The binder, an antibody Fv, covered a mixed surface on a MoaD/ThiS family protein from Xanthomonadaceae: hydrophobic strands bordered by loops and polar side chains.

Target sequence: MDRKEDGAAASAPSLADVVVLIPSGLRRFTGQAGSVDVQAETVGQALRLISDQYPLLRTQMFAGDQQLRRFINVFLNSKDIRFLQQEQTPLRPQDVITILPAIAGG

Starting design: VH: QVQLQQSGPDVVRPGVSVKISCKGSGYDLTLYQIHWVKQSHAKSLEWIGVIFLIVDPTKYNQKFKGKAAITVDKSSSTAYLELARLTSEDSAIYYCASKDGDGTMAYWGQGTSVTVSS VL: DIVLTQSPATLSVTPGDSVSLSCRASQTISDYLHWYQQKSHESPRLLIKYATTLESGIPSRFSGSGSGTDFTLSINSVETEDFGMYFCQQVLSRPLTFGAGTKLELK

Predicted structure:
Amino acid sequence: MDRKEDGAAASAPSLADVVVLIPSGLRRFTGQAGSVDVQAETVGQALRLISDQYPLLRTQMFAGDQQLRRFINVFLNSKDIRFLQQEQTPLRPQDVITILPAIAGG
Amino acid sequence: QVQLQQSGPDVVRPGVSVKISCKGSGYDLTLYQIHWVKQSHAKSLEWIGVIFLIVDPTKYNQKFKGKAAITVDKSSSTAYLELARLTSEDSAIYYCASKDGDGTMAYWGQGTSVTVSS
Amino acid sequence: DIVLTQSPATLSVTPGDSVSLSCRASQTISDYLHWYQQKSHESPRLLIKYATTLESGIPSRFSGSGSGTDFTLSINSVETEDFGMYFCQQVLSRPLTFGAGTKLELK
Repeated sequence: MDRKEDGAAASAPSLADVVVLIPSGLRRFTGQAGSVDVQAETVGQALRLISDQYPLLRTQMFAGDQQLRRFINVFLNSKDIRFLQQEQTPLRPQDVITILPAIAGG
Repeated sequence: QVQLQQSGPDVVRPGVSVKISCKGSGYDLTLYQIHWVKQSHAKSLEWIGVIFLIVDPTKYNQKFKGKAAITVDKSSSTAYLELARLTSEDSAIYYCASKDGDGTMAYWGQGTSVTVSS
Repeated sequence: DIVLTQSPATLSVTPGDSVSLSCRASQTISDYLHWYQQKSHESPRLLIKYATTLESGIPSRFSGSGSGTDFTLSINSVETEDFGMYFCQQVLSRPLTFGAGTKLELK
């Protein structure tokens, strides 16, 4: 259980300030930025915001049907979002999203 | 699990610099974050900044820009904090801490004491 | 910067007493507040995450409550091993900030 939905956060969902980390092999598509700050409610929303801001990065991350390319892994903090709620995974303030191409041999 | 081992204490003169190391061990080190925290004796903790081991961008508390430099050696899983132009105000215990998957600083190094004496 | 004000600065108690430590934020931070214990000559130890969630391995006599701006760490029946400093930390926004701490000491 990686995300807690009970507790004091009963108000309407709000945007979380998070950081998206860009690996060195993709930085030529983000103007050499190694990280991008975004405000988003979910991982999917954050990825769409980054893709809208950096269209060349979008073509590297997504296939033509808006599907994330199979060799692109996305982590929320230290966990692969496939073990969370995928693109619907909720974000908390100061969460870190890492975009990583798959590494051969793994 | 993550373990963080810091370099030993330093006693230094004003005006020089010091470099503190924080060596991490653990399987998931490539995804974790190393934060640096200053604790002046009997005072609250102050966040200095963070470095991300896999992609190495840094974020700083504005208060420490120009004073602190955070770097990493990925091959040894070691983060470094360098403090420049030391004054007595820099005398403190410096901690590294790692953020885990739920976004909390659950893993802390043992601390490194820096004493600036004239 | 978000300021966290802890009160009281010092709490003198006898083992077996139940106590409450306060942390007040200068703006609403929802539940993005953690509590740490720091014993003499030791590193901080995470006790409570996200205001109310007990960290694994922490005794159940510790609990957290609050949301928004007002937060409380409670210790039911203080034990001698509980003496030390207690800090709150906000994680809503950078820079991450800590309270000045409450010292829990033997009366």

The structures and outcomes here came from a structural model and remain unverified predictions. Numbering runs sequentially along each chain rather than by an antibody scheme, and numbered residues without a chain label are the target's.

At the start, the second heavy-chain loop lay across L21, P23, V96 and L100, while the light chain met R92, P93 and Q94. Heavy-chain K59 and light-chain R94 formed salt bridges with D37.

## Variant 1

The edits were D to L at heavy-chain position 102, which grazed N77 and R92, and T to Y at light-chain position 53, which had no stable contact. This variant was predicted to engage the target less strongly than the starting design. The binder shifted, the leucine only brushed D6, and the tyrosine found no partner, so neither hydrophobic side chain gained useful packing.

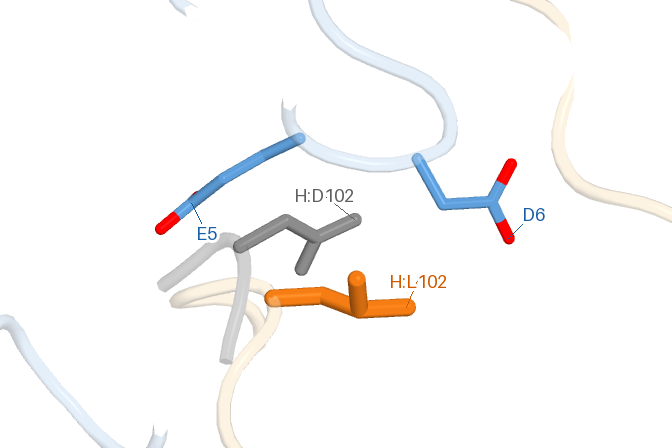
D to L at heavy-chain position 102 near E5 and D6, with the old side chain gray, the new one orange and target residues blue. In every panel, a dashed line is a polar contact in that particular model; only those that persist from model to model count as bonds in the text.

## Variant 2

V to F at heavy-chain position 55 replaced a valine that rested on L21 and P23 and hydrogen-bonded to R27 through its backbone. The edit was likely a large improvement, and it was carried forward. The ring kept those contacts and added I22, T98 and L100. Filling this mostly hydrophobic patch apparently outweighed packing lost by heavy-chain L31 and I54.

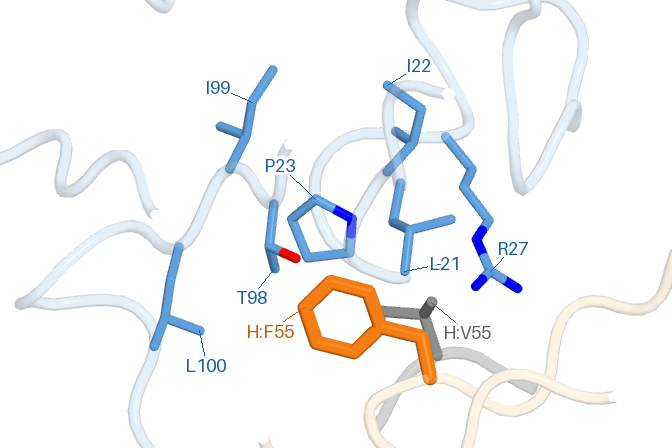
V to F at heavy-chain position 55, with L21, I22, P23, T98 and L100.

## Variant 3

P to I at heavy-chain position 57, which lay against G34 and S35, came with G to D at heavy-chain position 101, which skimmed N77 and S78. Predicted recognition of the target was better, and both edits stayed. The isoleucine added L21, the aspartate met K79, and heavy-chain L31 and I54 recovered their packing, although the backbone bond to R27 went. Broader hydrophobic coverage may have helped, but neither edit was tested alone.

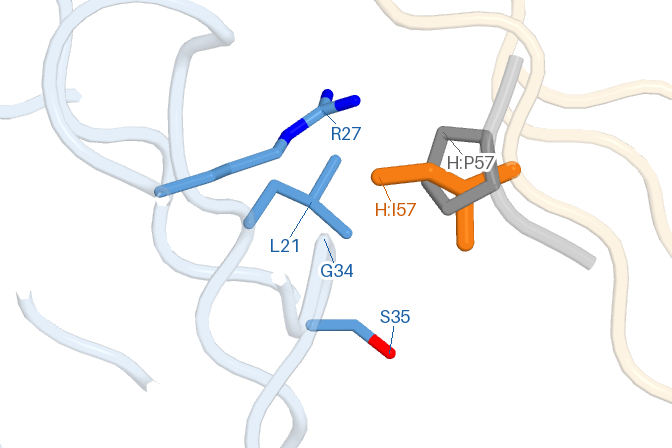
P to I at heavy-chain position 57, with L21, G34 and S35.

## Variant 4

I to F at heavy-chain position 57, which touched L21, G34 and S35, accompanied V to F at light-chain position 91, which grazed P93 and Q94. The modelled consequence for complex formation was a loss. The heavy-chain ring traded L21 and S35 for R27, perhaps fitting poorly. The light-chain phenylalanine reached P93 and bonded to Q94 through its backbone, but light-chain L92 lost P93.

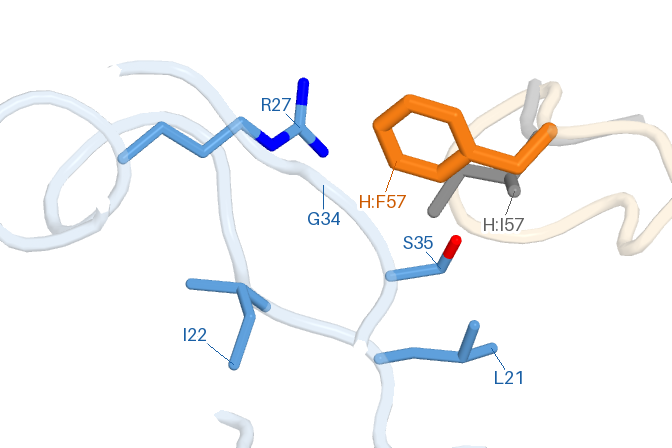
I to F at heavy-chain position 57, with L21, R27, G34 and S35.

## Variant 5

The binder was changed by D to G at heavy-chain position 102, whose backbone had bonded to R92. No net effect on binding was predicted, and the edit was set aside. Glycine barely reached R92, suggesting that the bond had contributed little.

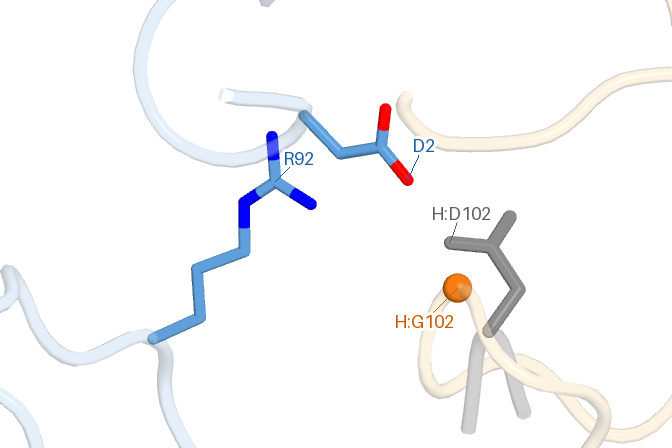
D to G at heavy-chain position 102, with D2 and R92.

## Variant 6

The heavy-chain edits were F to E at position 55, on the hydrophobic patch, and D to E at position 101, against K79. The light chain took Y to I at position 50, against R92, and S to G at position 93, which skimmed D17 and Q94. This variant was predicted to bind less strongly than the best design so far. Heavy-chain E55 gained a salt bridge with R27 but lost I22, T98 and L100, and light-chain I50 hardly touched R92. The charge pair probably could not repay the lost packing.

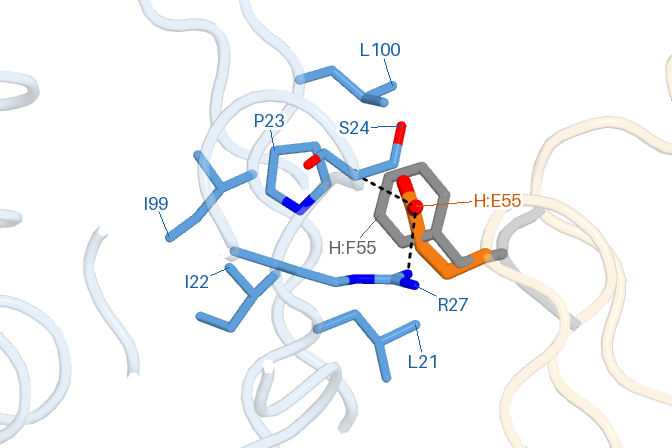
F to E at heavy-chain position 55, with L21, P23, R27 and L100.

## Variant 7

The heavy chain took Q to N at position 33, which grazed V96; L to I at position 53, which had no stable contact; and D to G at position 102, backbone-bonded to R92. The light chain took Y to N at position 32, against R92 and P93. The combination was likely an improvement, and all four edits were kept.

The glycine formed a backbone-to-backbone hydrogen bond with Q94. Light-chain N32 kept only P93, while light-chain D31 gained a salt bridge with R92, perhaps because the bulky tyrosine had gone. Since the glycine alone had been neutral, the gain seemed to need at least one other edit.

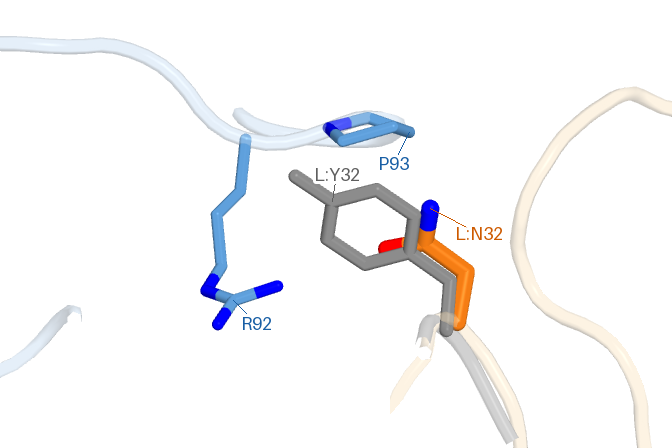
Y to N at light-chain position 32, with R92 and P93.

## Variant 8

F to G at heavy-chain position 55 removed the ring covering L21, I22, P23, T98 and L100. Computed recognition of the target was poorer. Glycine merely brushed R27, the binder shifted, and heavy-chain I57 lost L21, suggesting that the ring had also held its neighbour in place.

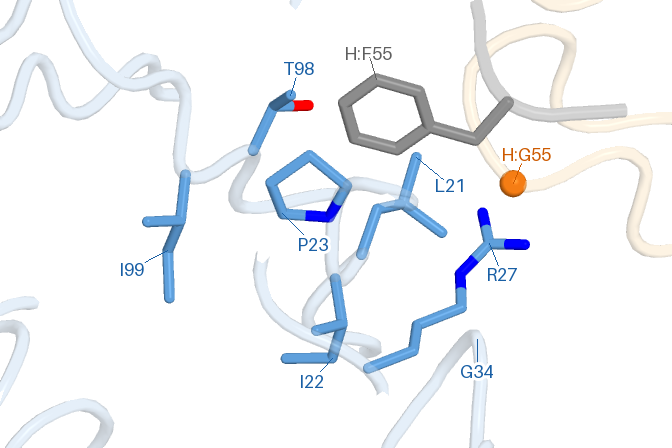
F to G at heavy-chain position 55, with L21, P23, R27 and T98.

## Variant 9

Two heavy-chain edits restored starting residues: I to P at position 57, now against L21 and G34, and G to D at position 102, bonded to Q94. The predicted result for complex formation was a large loss. Proline touched only S35 and aspartate grazed N77. Losing the L21 packing, the Q94 bond or both could explain it.

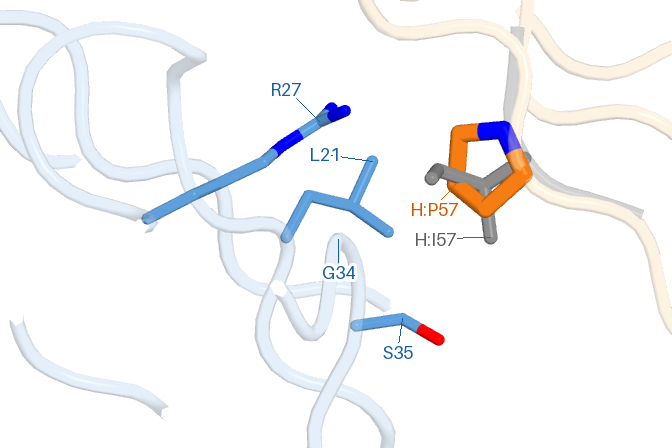
I to P at heavy-chain position 57, with L21, G34 and S35.

## Variant 10

F to R at heavy-chain position 55, on the hydrophobic patch, was paired with R to T at light-chain position 94, which formed a salt bridge with D37. Severely impaired binding was predicted. The arginine kept I22 and P23 but lost L21, T98 and L100 and brought positive charge close to R27. The threonine gave up D37, so both edits plausibly hurt.

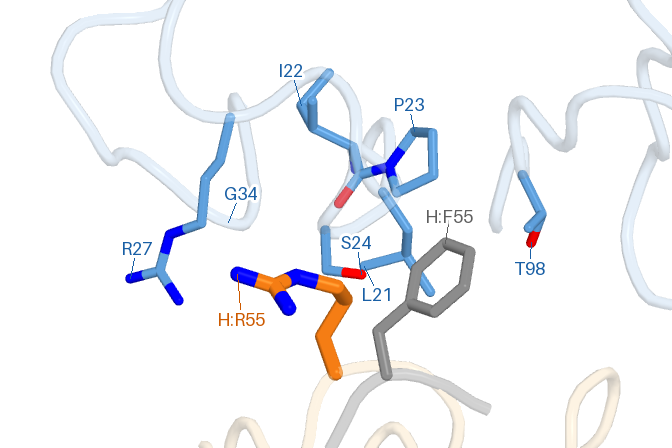
F to R at heavy-chain position 55, with I22, P23 and R27.

## Variant 11

The heavy chain took I to F at position 57, against L21 and G34; D to Y at position 101, which skimmed N77 and Q94 through V96; and G to D at position 102, bonded to Q94. The light chain took N to D at position 32, against P93. Modelled engagement was far weaker than for the best design so far.

The tyrosine reached K79 and L84, and light-chain D32 paired with R92. As in variant 9, however, the edited positions lost the L21 packing and the Q94 bond, which may have mattered more.

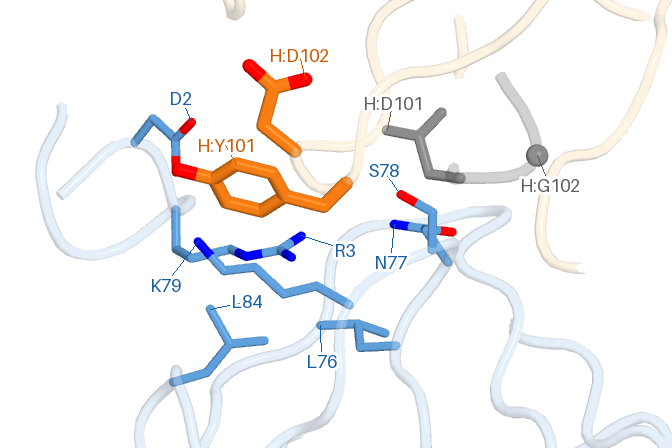
D to Y at heavy-chain position 101 and G to D at 102, near R3, N77, K79 and L84, with the old binder overlaid on the new pose.

## Variant 12

I to L at heavy-chain position 57 altered the branching of the side chain against L21 and G34. It was likely a wash and was not adopted. Leucine kept both contacts, suggesting that either aliphatic shape fitted.

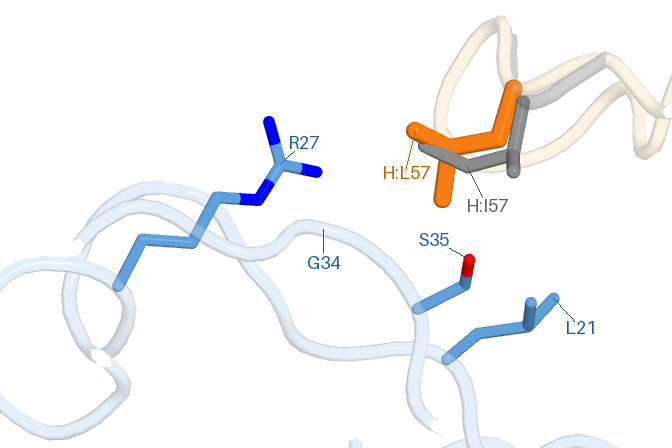
I to L at heavy-chain position 57, with L21 and G34.

## Variant 13

I to V at heavy-chain position 54, against T98 and L100, joined G to N at heavy-chain position 103, which grazed Q94. Predicted recognition was intact but no better, so neither was kept. Valine lost L100, while asparagine lay against Q94 and bonded to the P93 backbone. These changes may have cancelled out.

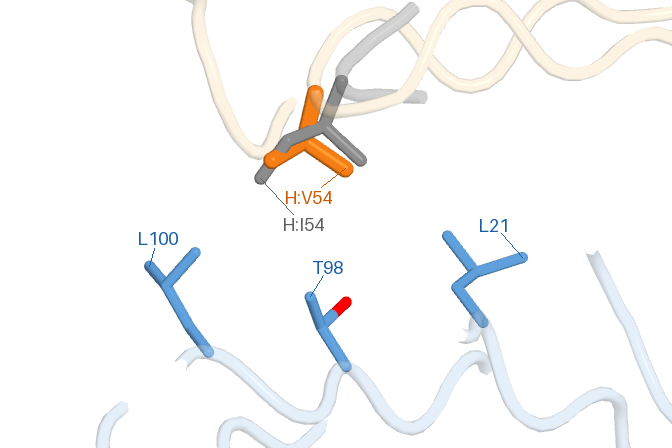
I to V at heavy-chain position 54, with T98 and L100.

## Variant 14

The heavy-chain edits were L to Y at position 31, against F75, S78 and T98, and K to L at position 59, bonded to S35 and D37. The light-chain edits were N to I at position 32, against P93, and L to S at position 96, against Q94. The modelled effect on complex formation was a large loss. The binder could not be placed reliably, so no contacts could explain it, although leucine cannot replace lysine in a salt bridge.

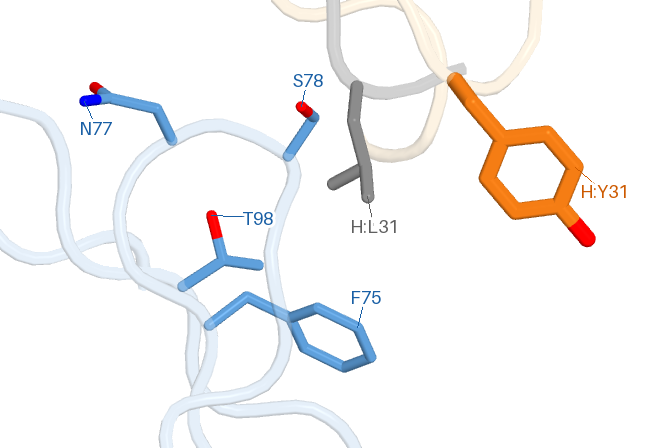
L to Y at heavy-chain position 31, with F75, S78 and T98.

## Variant 15

L to M at heavy-chain position 31, against F75, S78 and T98, came with D to F at heavy-chain position 100, which touched N77 and hydrogen-bonded to S78. Binding was predicted to be about the same, and neither edit stayed. Methionine lost T98, and phenylalanine lay on N77 and S78 without the hydrogen bonds. Its larger surface perhaps compensated.

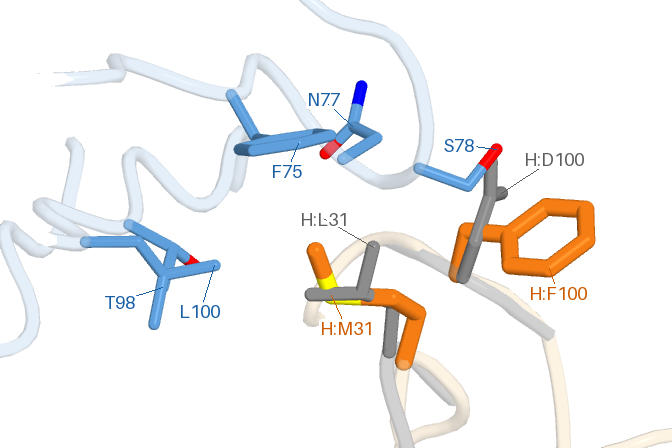
L to M at heavy-chain position 31 and D to F at 100, with F75, N77, S78 and T98.

## Variant 16

The heavy chain took I to F at position 57, against L21 and G34; D to L at position 100, against N77 and S78; and G to S at position 103, near Q94. The light chain took Y to K at position 50, against R92. This variant was expected to bind far less strongly than the best design so far. The ring again missed L21, the leucine lost contact, and the lysine set like charge beside R92. Any of these could have contributed.

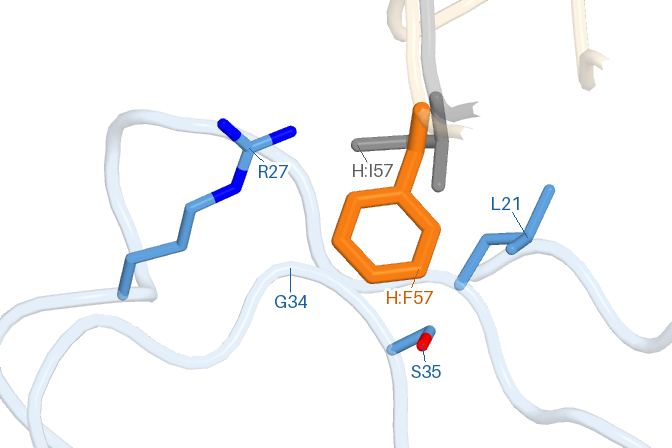
I to F at heavy-chain position 57, with L21, G34 and S35.

## Variant 17

L to G at light-chain position 96 removed a side chain resting on Q94. It was likely a setback. Glycine made no stable contact, suggesting that nonpolar packing against this polar residue had been useful.

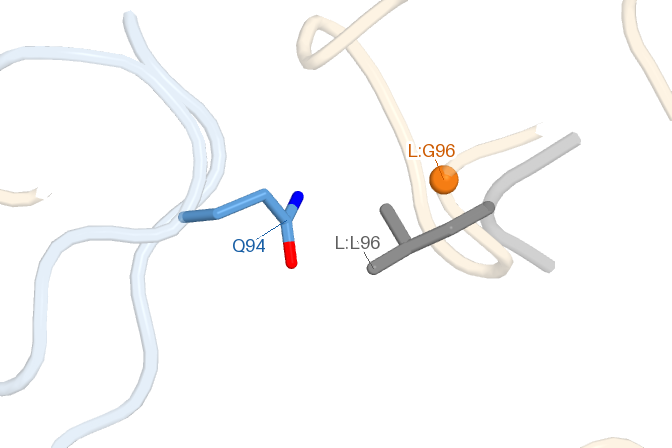
L to G at light-chain position 96, with Q94.

## Variant 18

F to I at heavy-chain position 55 put a smaller, branched hydrophobe in place of the ring spanning L21, I22, P23, T98 and L100. Predicted recognition was far poorer. Isoleucine reached only L21 and R27, while heavy-chain L31 lost T98 and heavy-chain I57 lost L21. Hydrophobicity alone seemed insufficient, though the contacts did not explain why isoleucine cost more than glycine.

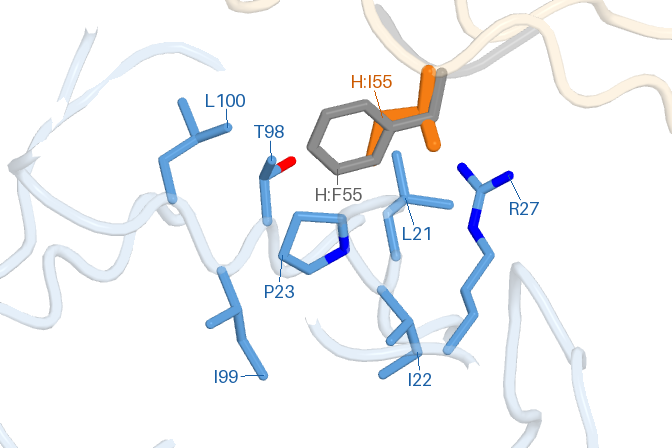
F to I at heavy-chain position 55, with L21, P23, R27 and T98.

## What the target wanted

Variant 7, which inherited the edits of variants 2 and 3, was the best overall. Its modelled interface was confident, and it was predicted to bind far better than the starting design.

Final design: VH: QVQLQQSGPDVVRPGVSVKISCKGSGYDLTLYNIHWVKQSHAKSLEWIGVIFIIFDITKYNQKFKGKAAITVDKSSSTAYLELARLTSEDSAIYYCASKDDGGTMAYWGQGTSVTVSS VL: DIVLTQSPATLSVTPGDSVSLSCRASQTISDNLHWYQQKSHESPRLLIKYATTLESGIPSRFSGSGSGTDFTLSINSVETEDFGMYFCQQVLSRPLTFGAGTKLELK

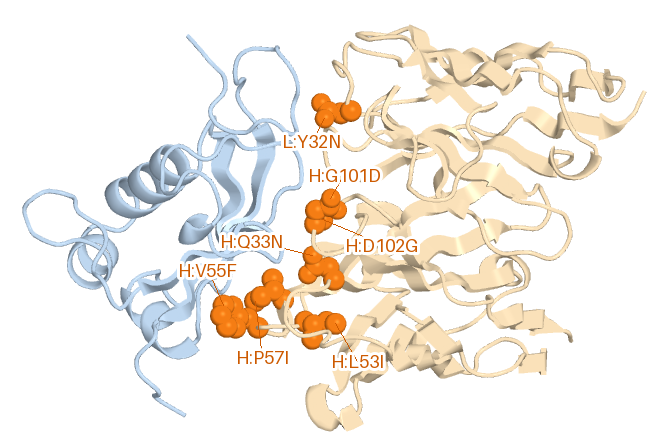
The final complex, with the target pale blue, the binder pale orange and side chains that differ from the start as orange spheres.

Above all, the predictions favored phenylalanine at heavy-chain position 55, spanning L21, I22, P23, T98 and L100. Beside it, they favored isoleucine or leucine at heavy-chain position 57 to cover L21. Heavy-chain L31, F52 and I54 completed the hydrophobic face.

Around that face, the favored design used heavy-chain K59 and light-chain R94 to pair with D37, and light-chain D31 to pair with R92. Light-chain L96 rested on Q94, while glycine at heavy-chain position 102 offered it a backbone bond, though only in the company of other edits.

The predictions argued against smaller or charged residues at heavy-chain position 55 and against removing the light-chain L96 side chain. Less certainly, since these edits came in groups, they disfavored proline or phenylalanine at heavy-chain position 57 and positive charge beside R27 or R92.